The target was a YolD-like family protein from Shouchella.

Target sequence: GELDDDRWWKIGEIIMDALNHTLVVRLTYWQDGYYIDKDCHIYKVDELNKRIRIEYGPSDDSKREWIDTRVIYDVQLV

Starting antibody Fv, numbered sequentially along each chain: VH: QVQLQQSGAELVRAGSSVKMSCKASGYSFKKNQMNWVKQRPGQGLEWIGYIRTYNLITSYNEKFKGKTTLTVDRSSSTAYMQLRSLTSEDAAVYFCARTNNPKNYLFVFVMDSWGQGTTLTVSS VL: DIQMTQTTSSLSASLGDRVTISCRASQDINYNLNWYQQKPDGTVKLLIYYASSLESGVPSRFSGSGSGTDYSLTISNLEHEDIATYFCQQSLGILWTFGGGTKLEIK

Modelled complex:
């Protein structure tokens, strides 16, 4: 259903922990018909626009991407 | 309904330590953070820090990092705050308060339930 | 650290009045501002979150507004039960801080 309430509160809290403490997370999200797993840092959260900015890849070629919070399935500290 | 029941008033000698408790009921204890807040007589509220009950991550106000230790016992749904090396400056009422996310917000955090407070008196 | 300033430490008003309590942050907090009420017996409850959203069970005569660094709490049609101290609190970032509080008395 609502990705059940237990998952939803966990997603918000873990993302903020990762943002505030510069932690790596494994983010699972829906994109173009597939679930994607990505190890990343949380660079920015944007509550007004319902999105987060993630940063991933090697330190000398890092990439940043906006992810709509509505497609996030899971987040775990790595 | 959510309830946070705090331990009773404490009278403790300067220089010693005290550990107070906050027992939670009416919600899944593992879901939320537990905050602690200090209020000296006739003064305002001062955030001490929180402990996240799921992964035990703590966040402390810098003023309290040498003074306080926050812990939890998940099996009894109880949060604890220990204060060490007590001085008269530590005499205050201490509240616990849980963090929650309001409906339809993912990154908005509020202290939506507060304990009744524990009064600490420090004797010389 | 983000400092929260409530320049009015106490105010006195009459039943039925409209009062406004101000709160200023030392930097932009992007609506991450909550208001709490502490009754004379010491009990604390949440009134307003995310600058303007009303907590469930709180009377609609309470409202919040503001953006950036400047926020306010308005109480319309003041009632005796509104005797309390009101605190703003920012929740941006790691360290949460409260304003100094504004004590409301009914004359």
């Amino acid at each position: 259903g609502e990705l059940d309430d237990d998952r939803w509160w966990k997603i918000g809290e873990i993302i903020m922990d990762a943002l505030n403490h510069t932690l790596v997370v494994r983010l699972t999200y829906w994109q173009d018909g597939y679930y994607i797993d990505k190890d990343c840092h949380i660079y920015k959260v944007d509550e007004l626009n319902k999105r987060i900015r993630i940063e991933y890849g090697p330190s000398d070629d890092s990439k940043r991407e906006w992810i709509d919070t509505r497609v996030i399935y899971d987040v775990q500290l790595v | 309904q959510v309830q946070l029941q705090q331990s009773g008033a404490e009278l403790v000698r300067a220089g010693s330590s005290v550990k107070m408790s906050c027992k939670a009921s009416g919600y899944s204890f593992k879901k939320n953070q537990m905050n602690w807040v200090k209020q000296r007589p006739g003064q305002g509220l001062e955030w001490i820090g929180y402990i996240r009950t799921y992964n035990l991550i703590t966040s402390y106000n810098e003023k309290f990092k040498g003074k306080t230790t926050l812990t939890v016992d998940r099996s009894s749904s109880t949060a604890y705050m220990q204060l060490r090396s007590l001085t008269s400056e530590d005499a205050a009422v201490y509240f616990c308060a849980r963090t929650n996310n309001p409906k339809n917000y993912l990154f908005v955090f509020v202290m939506d339930s507060w304990g009744q407070g524990t009064t600490l008196t420090v004797s010389s | 650290d983000i400092q929260m300033t409530q320049t009015t430490s106490s105010l006195s008003a009459s039943l039925g009045d409209r009062v406004t309590i101000s709160c200023r942050a030392s930097q932009d907090i992007n609506y991450n501002l909550n208001w709490y009420q502490q009754k004379p017996d010491g009990t604390v409850k949440l009134l307003i979150y995310y600058a303007s959203s009303l907590e469930s069970g709180v009377p609609s005569r309470f409202s919040g507004s503001g953006s950036g660094t400047d926020y306010s709490l308005t109480i319309s049609n003041l009632e005796h039960e509104d005797i309390a101290t009101y605190f703003c609190q920012q929740s941006l970032g790691i360290l949460w801080t409260f304003g100094g509080g504004t004590k409301l008395e009914i004359k």

All structures and effects described here came from computational prediction, and none was confirmed by experiment.

## Mutant 1

The predicted effect of heavy-chain R52N + N104R on binding, judged against the starting template, was a large reduction. In CDR-H2, R52 had formed salt bridges with target E13 and D17, whereas the shorter, neutral asparagine offered only a hydrogen bond to D17. In CDR-H3, R104 kept the backbone hydrogen bond to target K50. Light-chain Y50 also lost target L48, but the missing charge pairing seemed the likeliest cost.

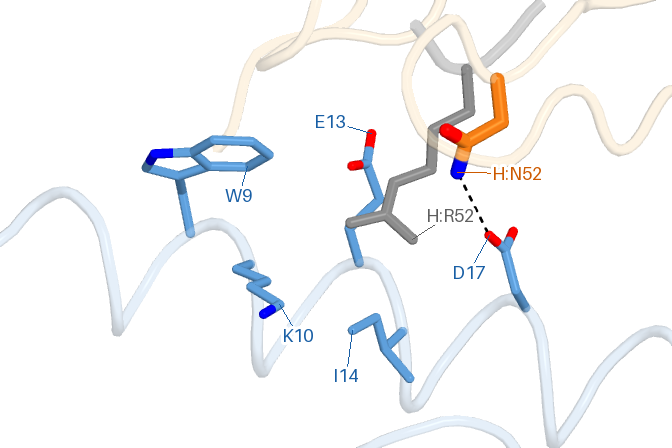
Heavy-chain R52N near target E13 and D17, with the old side chain gray, the new one orange and target residues blue. Each close-up shows one of several predicted models, with close polar atoms joined by dashes; some don't hold up in repeat predictions, and the text doesn't count them.

## Mutant 2

According to the model, heavy-chain N101R + L106I likely enhanced binding. In CDR-H3, N101 had only grazed target W9; arginine lay against that ring and formed a salt bridge with target D5, suiting both an aromatic and an acidic neighbor. I106 gave up target I11 and G12 but retained W8, T69 and the backbone hydrogen bond to E47. Heavy-chain Y54 gained a hydrogen bond to target E13. The pair became the template.

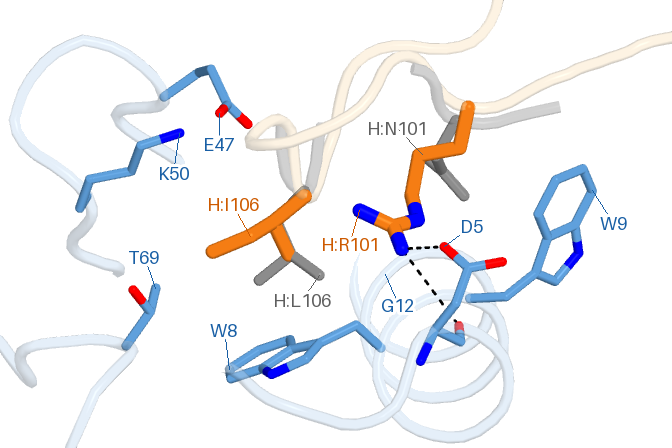
Heavy-chain N101R + L106I beside target D5, W8, W9 and T69.

## Mutant 3

Against the template, heavy-chain R52N + Y54M was predicted to yield a poorer binder. N52 replaced the salt bridges to target E13 and D17 with a hydrogen bond to E13, and M54, lacking tyrosine's hydroxyl, made no lasting contact. Heavy-chain R101 also lost its salt bridge to target D5. Both CDR-H2 edits probably weakened recognition of this acidic helix.

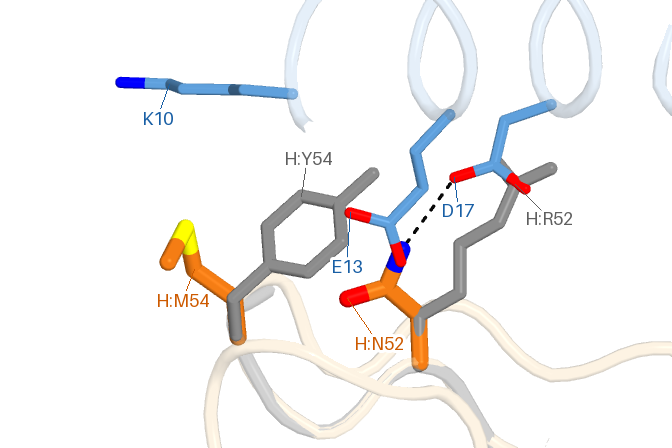
Heavy-chain R52N + Y54M near target E13 and D17, with the old binder overlaid on the new pose.

## Mutant 4

For heavy-chain N32S + Y54P, the computed effect on binding was a large reduction. In CDR-H1, serine brushed target W9 much as asparagine had. Proline at 54 lost the hydrogen bond to target E13, and its constrained backbone may also have distorted CDR-H2.

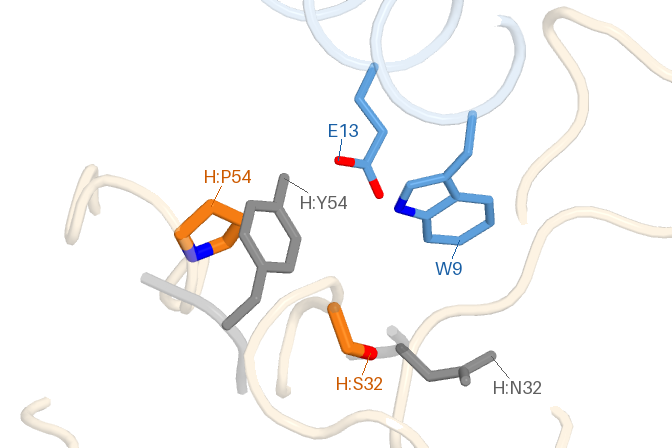
Heavy-chain N32S + Y54P near target W9 and E13.

## Mutant 5

The model indicated that heavy-chain Q33H + R101I likely diminished binding sharply. H33 preserved the CDR-H1 hydrogen bond to target E13 and added side-chain contact there. I101 still rested on target W9 but could not pair with D5, suggesting that hydrophobic contact supplied only part of arginine's value.

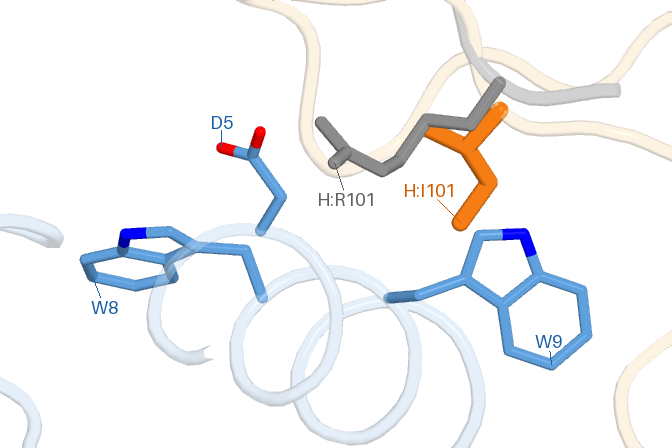
Heavy-chain R101I beside target D5, W8 and W9.

## Mutant 6

Heavy-chain Y54W + light-chain L92I was expected to leave the antibody a poorer binder than the template. Tryptophan only skimmed target W9 and E13, without tyrosine's hydrogen bond, so a larger ring appeared to be no substitute for a well-placed donor. In CDR-L3, position 92 went from faint contact with target M16 and N20 to faint contact with N20 alone.

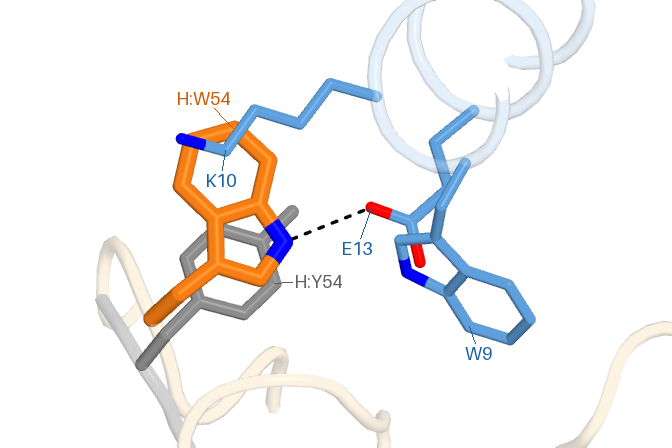
Heavy-chain Y54W near target W9, K10 and E13.

## Mutant 7

The modelled effect of heavy-chain Y54I + Y105L was a reduction in binding. Leucine at 105 in CDR-H3 still leaned on target E47, as tyrosine had. Isoleucine at 54 had no polar group for target E13 and no stable contact, making that lost hydrogen bond the more evident explanation.

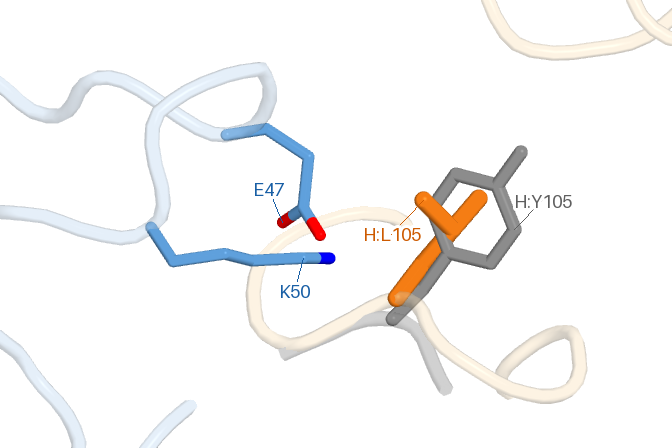
Heavy-chain Y105L beside target E47 and K50.

## Mutant 8

By the model's account, heavy-chain Y105E + light-chain Y31H likely diminished binding greatly. The two tyrosines had met adjacent residues of a target loop, heavy-chain Y105 at E47 and light-chain Y31, in CDR-L1, at L48. The mutant could not be placed reliably, so its contacts were unknown. Repulsion between the new glutamate and target E47 was one plausible cause.

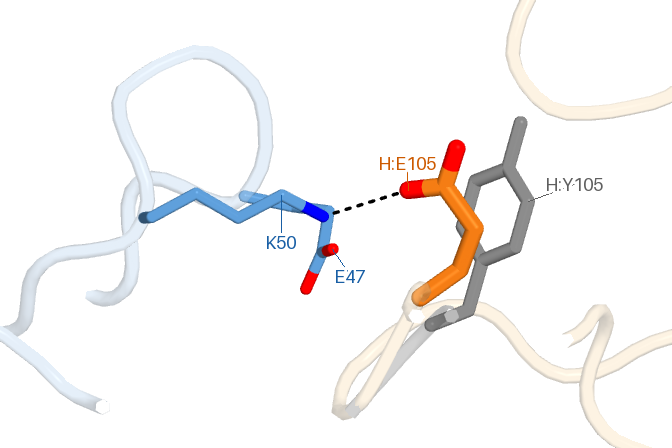
Heavy-chain Y105E near target E47 and K50.

## Mutant 9

Relative to the template, heavy-chain K31H + T99S was predicted to give a poorer binder. K31 in CDR-H1 had formed salt bridges with target D5 and D6; histidine, mostly uncharged at neutral pH, sat against target W9 instead. S99 in CDR-H3 lost threonine's marginal contact with W9. Heavy-chain R101 also let go of target D5 and W9, and Y54 lost its hydrogen bond, suggesting a wider loosening along the helix.

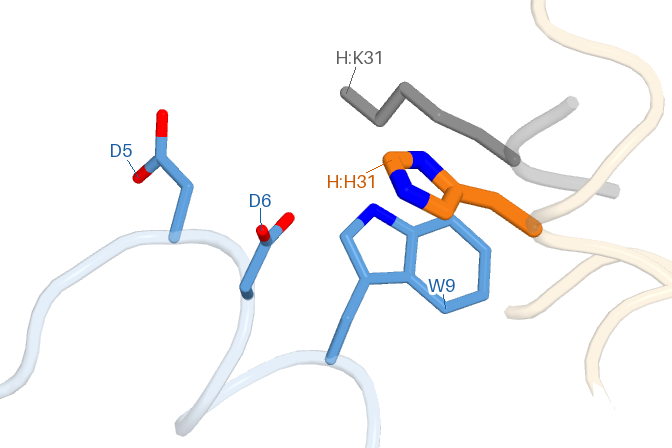
Heavy-chain K31H near target D5, D6 and W9.

## Mutant 10

The expected effect of heavy-chain R52N + K103R on binding was a reduction. Neither lysine nor arginine at 103 in CDR-H3 engaged the target consistently. N52 again exchanged the salt bridges to target E13 and D17 for a hydrogen bond, and the heavy-chain Y54 hydrogen bond and R101 salt bridge disappeared too. R52N was never tested alone, but its recurring losses pointed to a need for positive charge here.

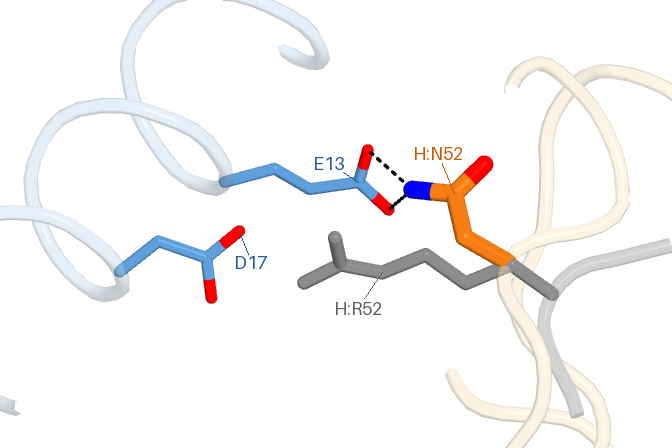
Heavy-chain R52N beside target E13 and D17.

## Mutant 11

In the model, heavy-chain R101K + F107G + light-chain Y31L likely diminished binding. F107 in CDR-H3 had filled a largely hydrophobic site among target G12, I15, M16, V45, E47, I52 and T69. Glycine kept only the backbone hydrogen bond to E47, while heavy-chain I106 shifted toward the vacancy. K101 retained target W9 but, despite its charge, missed D5, and light-chain L31 lost target L48. Any of these losses could have contributed.

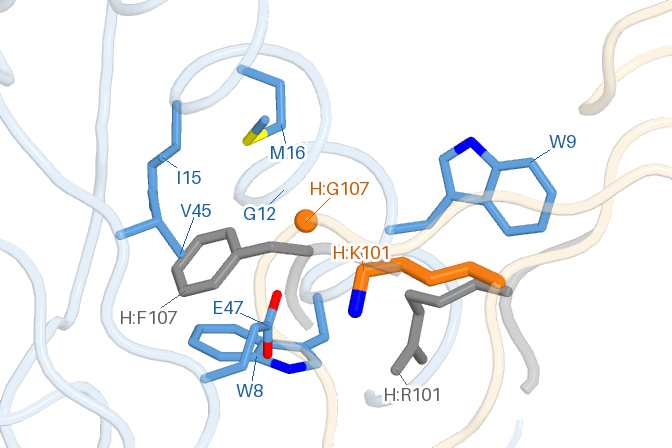
Heavy-chain R101K + F107G among target W9, I15, M16, V45 and E47.

## Mutant 12

Heavy-chain N32Q + V108Y was predicted to make the antibody a poorer binder than the template. The longer Q32 made fuller contact with target W9. In CDR-H3, however, tyrosine scarcely reached target E47, against which valine had fitted, and neighboring F107 lost target G12. The bulky ring may have unsettled the loop.

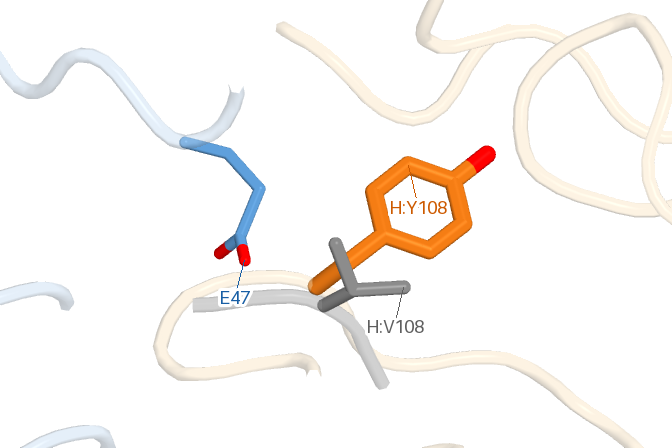
Heavy-chain V108Y beside target E47.

## Mutant 13

Judged against the template, the computed effect of heavy-chain I106W + V108H was reduced binding. W106 kept isoleucine's contacts and added target L3 and I11, but H108 had little hold on target E47. Heavy-chain R101 lost its salt bridge to target D5, and F107 and F109 lost target G12. The larger side chains seemed to gain surface at their neighbors' expense.

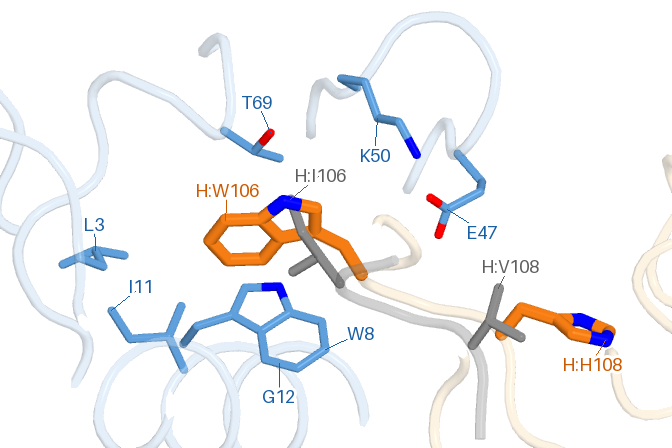
Heavy-chain I106W + V108H near target L3, W8, I11 and E47.

## Mutant 14

The prediction was that heavy-chain Y105N + light-chain I94L likely diminished binding. N105 stayed against target E47 and added a hydrogen bond to it, while L94 in CDR-L3 met target N20 and H21 just as isoleucine had. These contacts did not account for the decline.

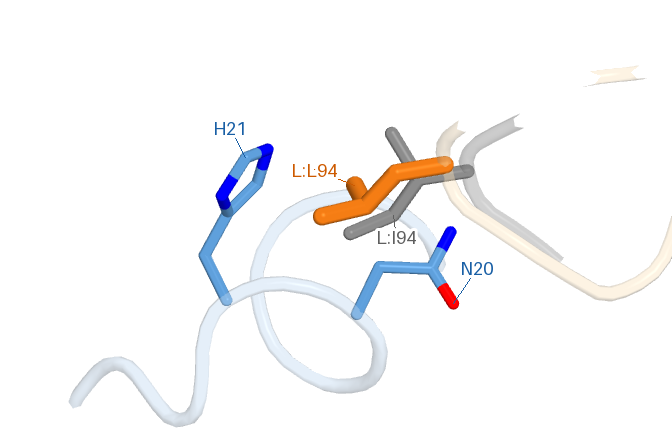
Light-chain I94L beside target N20 and H21.

## Mutant 15

Against the template, heavy-chain T99I + N100M + light-chain I94F was predicted to produce a better binder. In CDR-H3, isoleucine turned a marginal contact with target W9 into nonpolar packing, while M100 remained peripheral, like asparagine. Light-chain F94 lay along target E13, M16 and D17 instead of N20 and H21. Heavy-chain Y50 gained a hydrogen bond to target D17, and light-chain L92 reached target L19. Fuller coverage of the helix probably helped, and all three edits entered the template.

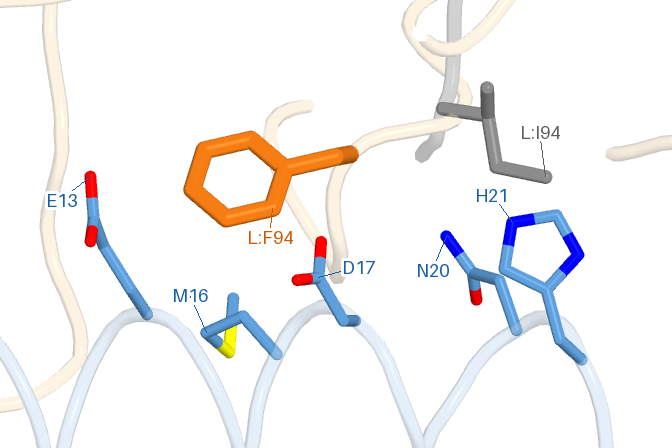
Light-chain I94F near target E13, M16, D17, N20 and H21.

## Mutant 16

The predicted effect of heavy-chain Y50Q + M100N on binding was a large reduction. Glutamine in CDR-H2 lost tyrosine's hydrogen bond to target D17, perhaps through insufficient reach. The restored N100 only grazed target W9, as methionine had. Heavy-chain I99 also lost target W9, and light-chain L92 and F94 lost target L19 and E13, respectively, undoing much of the recently gained packing.

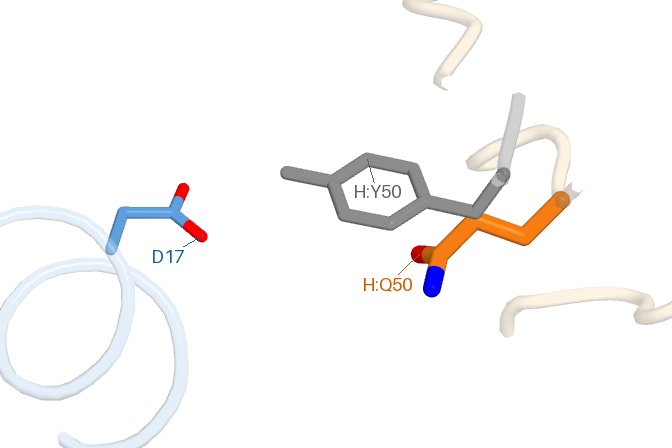
Heavy-chain Y50Q near target D17.

## Mutant 17

From the modelling, heavy-chain F107M + light-chain L95A likely diminished binding severely. F107 had occupied the hydrophobic site around target I15, M16, V45 and I52, and L95 in CDR-L3 had rested on target N20. No dependable binding arrangement emerged. Flexible methionine may have filled the site less well than a ring, but the truncation to alanine could also have been responsible.

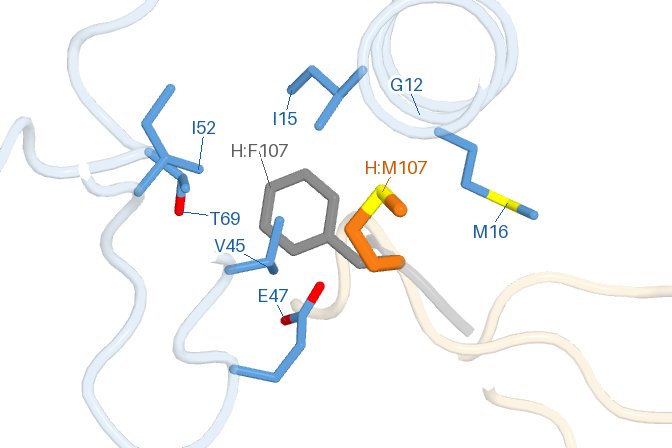
Heavy-chain F107M among target I15, M16, V45 and I52.

## Mutant 18

Heavy-chain Y54H + light-chain G93Y was expected to leave the antibody a better binder than the template. Histidine kept the hydrogen bond to target E13, unlike the earlier replacements at 54, though it lost tyrosine's packing there. Y93 in CDR-L3 only brushed target N20, where glycine had skimmed M16, L19 and N20. Light-chain F94 moved from target E13 toward N20 and H21, while the contacts of heavy-chain Y50 with target D17 and light-chain L92 with target L19 lapsed. This exchange did not clearly explain the gain. Both edits were kept.

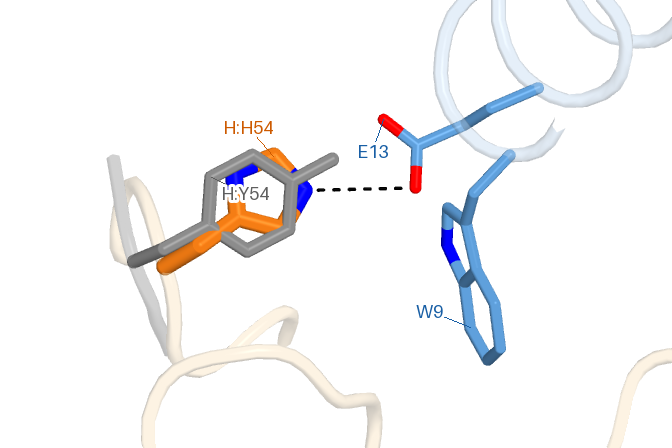
Heavy-chain Y54H beside target W9 and E13.

## What the target wants from a binder

Mutant 18 was the best design overall, with a confidently modelled interface and far better predicted binding than the start. It carried heavy-chain Y54H + T99I + N100M + N101R + L106I and light-chain G93Y + I94F.

Final sequence: VH: QVQLQQSGAELVRAGSSVKMSCKASGYSFKKNQMNWVKQRPGQGLEWIGYIRTHNLITSYNEKFKGKTTLTVDRSSSTAYMQLRSLTSEDAAVYFCARIMRPKNYIFVFVMDSWGQGTTLTVSS VL: DIQMTQTTSSLSASLGDRVTISCRASQDINYNLNWYQQKPDGTVKLLIYYASSLESGVPSRFSGSGSGTDYSLTISNLEHEDIATYFCQQSLYFLWTFGGGTKLEIK

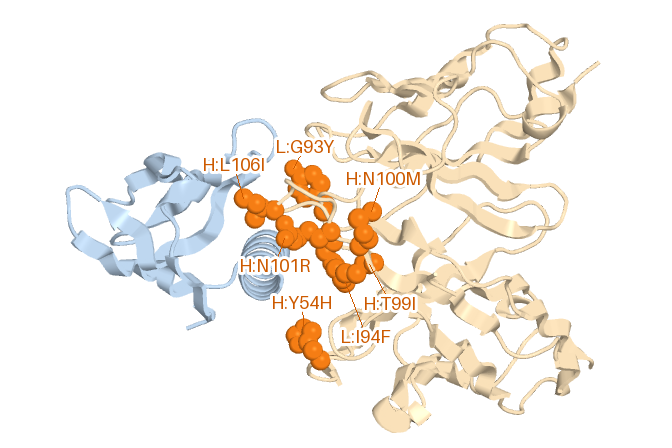
The final complex, with the target pale blue, the binder pale orange and side chains differing from the start as orange spheres.

The predictions favored a hydrophobic CDR-H3 tip flanked by positive charge, although edits always came in groups and individual contributions remained inferences. On the heavy chain, F107 supplied an aromatic ring for the site around target I15, M16, V45 and I52. Moderate aliphatic side chains suited 99, 106 and 108, against target W9, W8 and E47, respectively, while backbone hydrogen bonds from 104, 106 and 107 held target K50 and E47.

The target's acidic helical surface was best met by heavy-chain K31 at E2 and D6, R101 at D5, and R52 at E13 and D17, with histidine or tyrosine at 54 hydrogen bonding to E13. Aromatic residues covered the edges: heavy-chain Y105 and light-chain Y31 and Y50 at the target's E47 and L48 loop, and light-chain F94 at target N20 and H21.

On the heavy chain, the predictions argued against removing those positive charges, substituting lysine for R101, losing the hydrogen bond at 54, replacing Y50 or F107, crowding 106 and 108 with rings, or putting an acid at 105 beside target E47.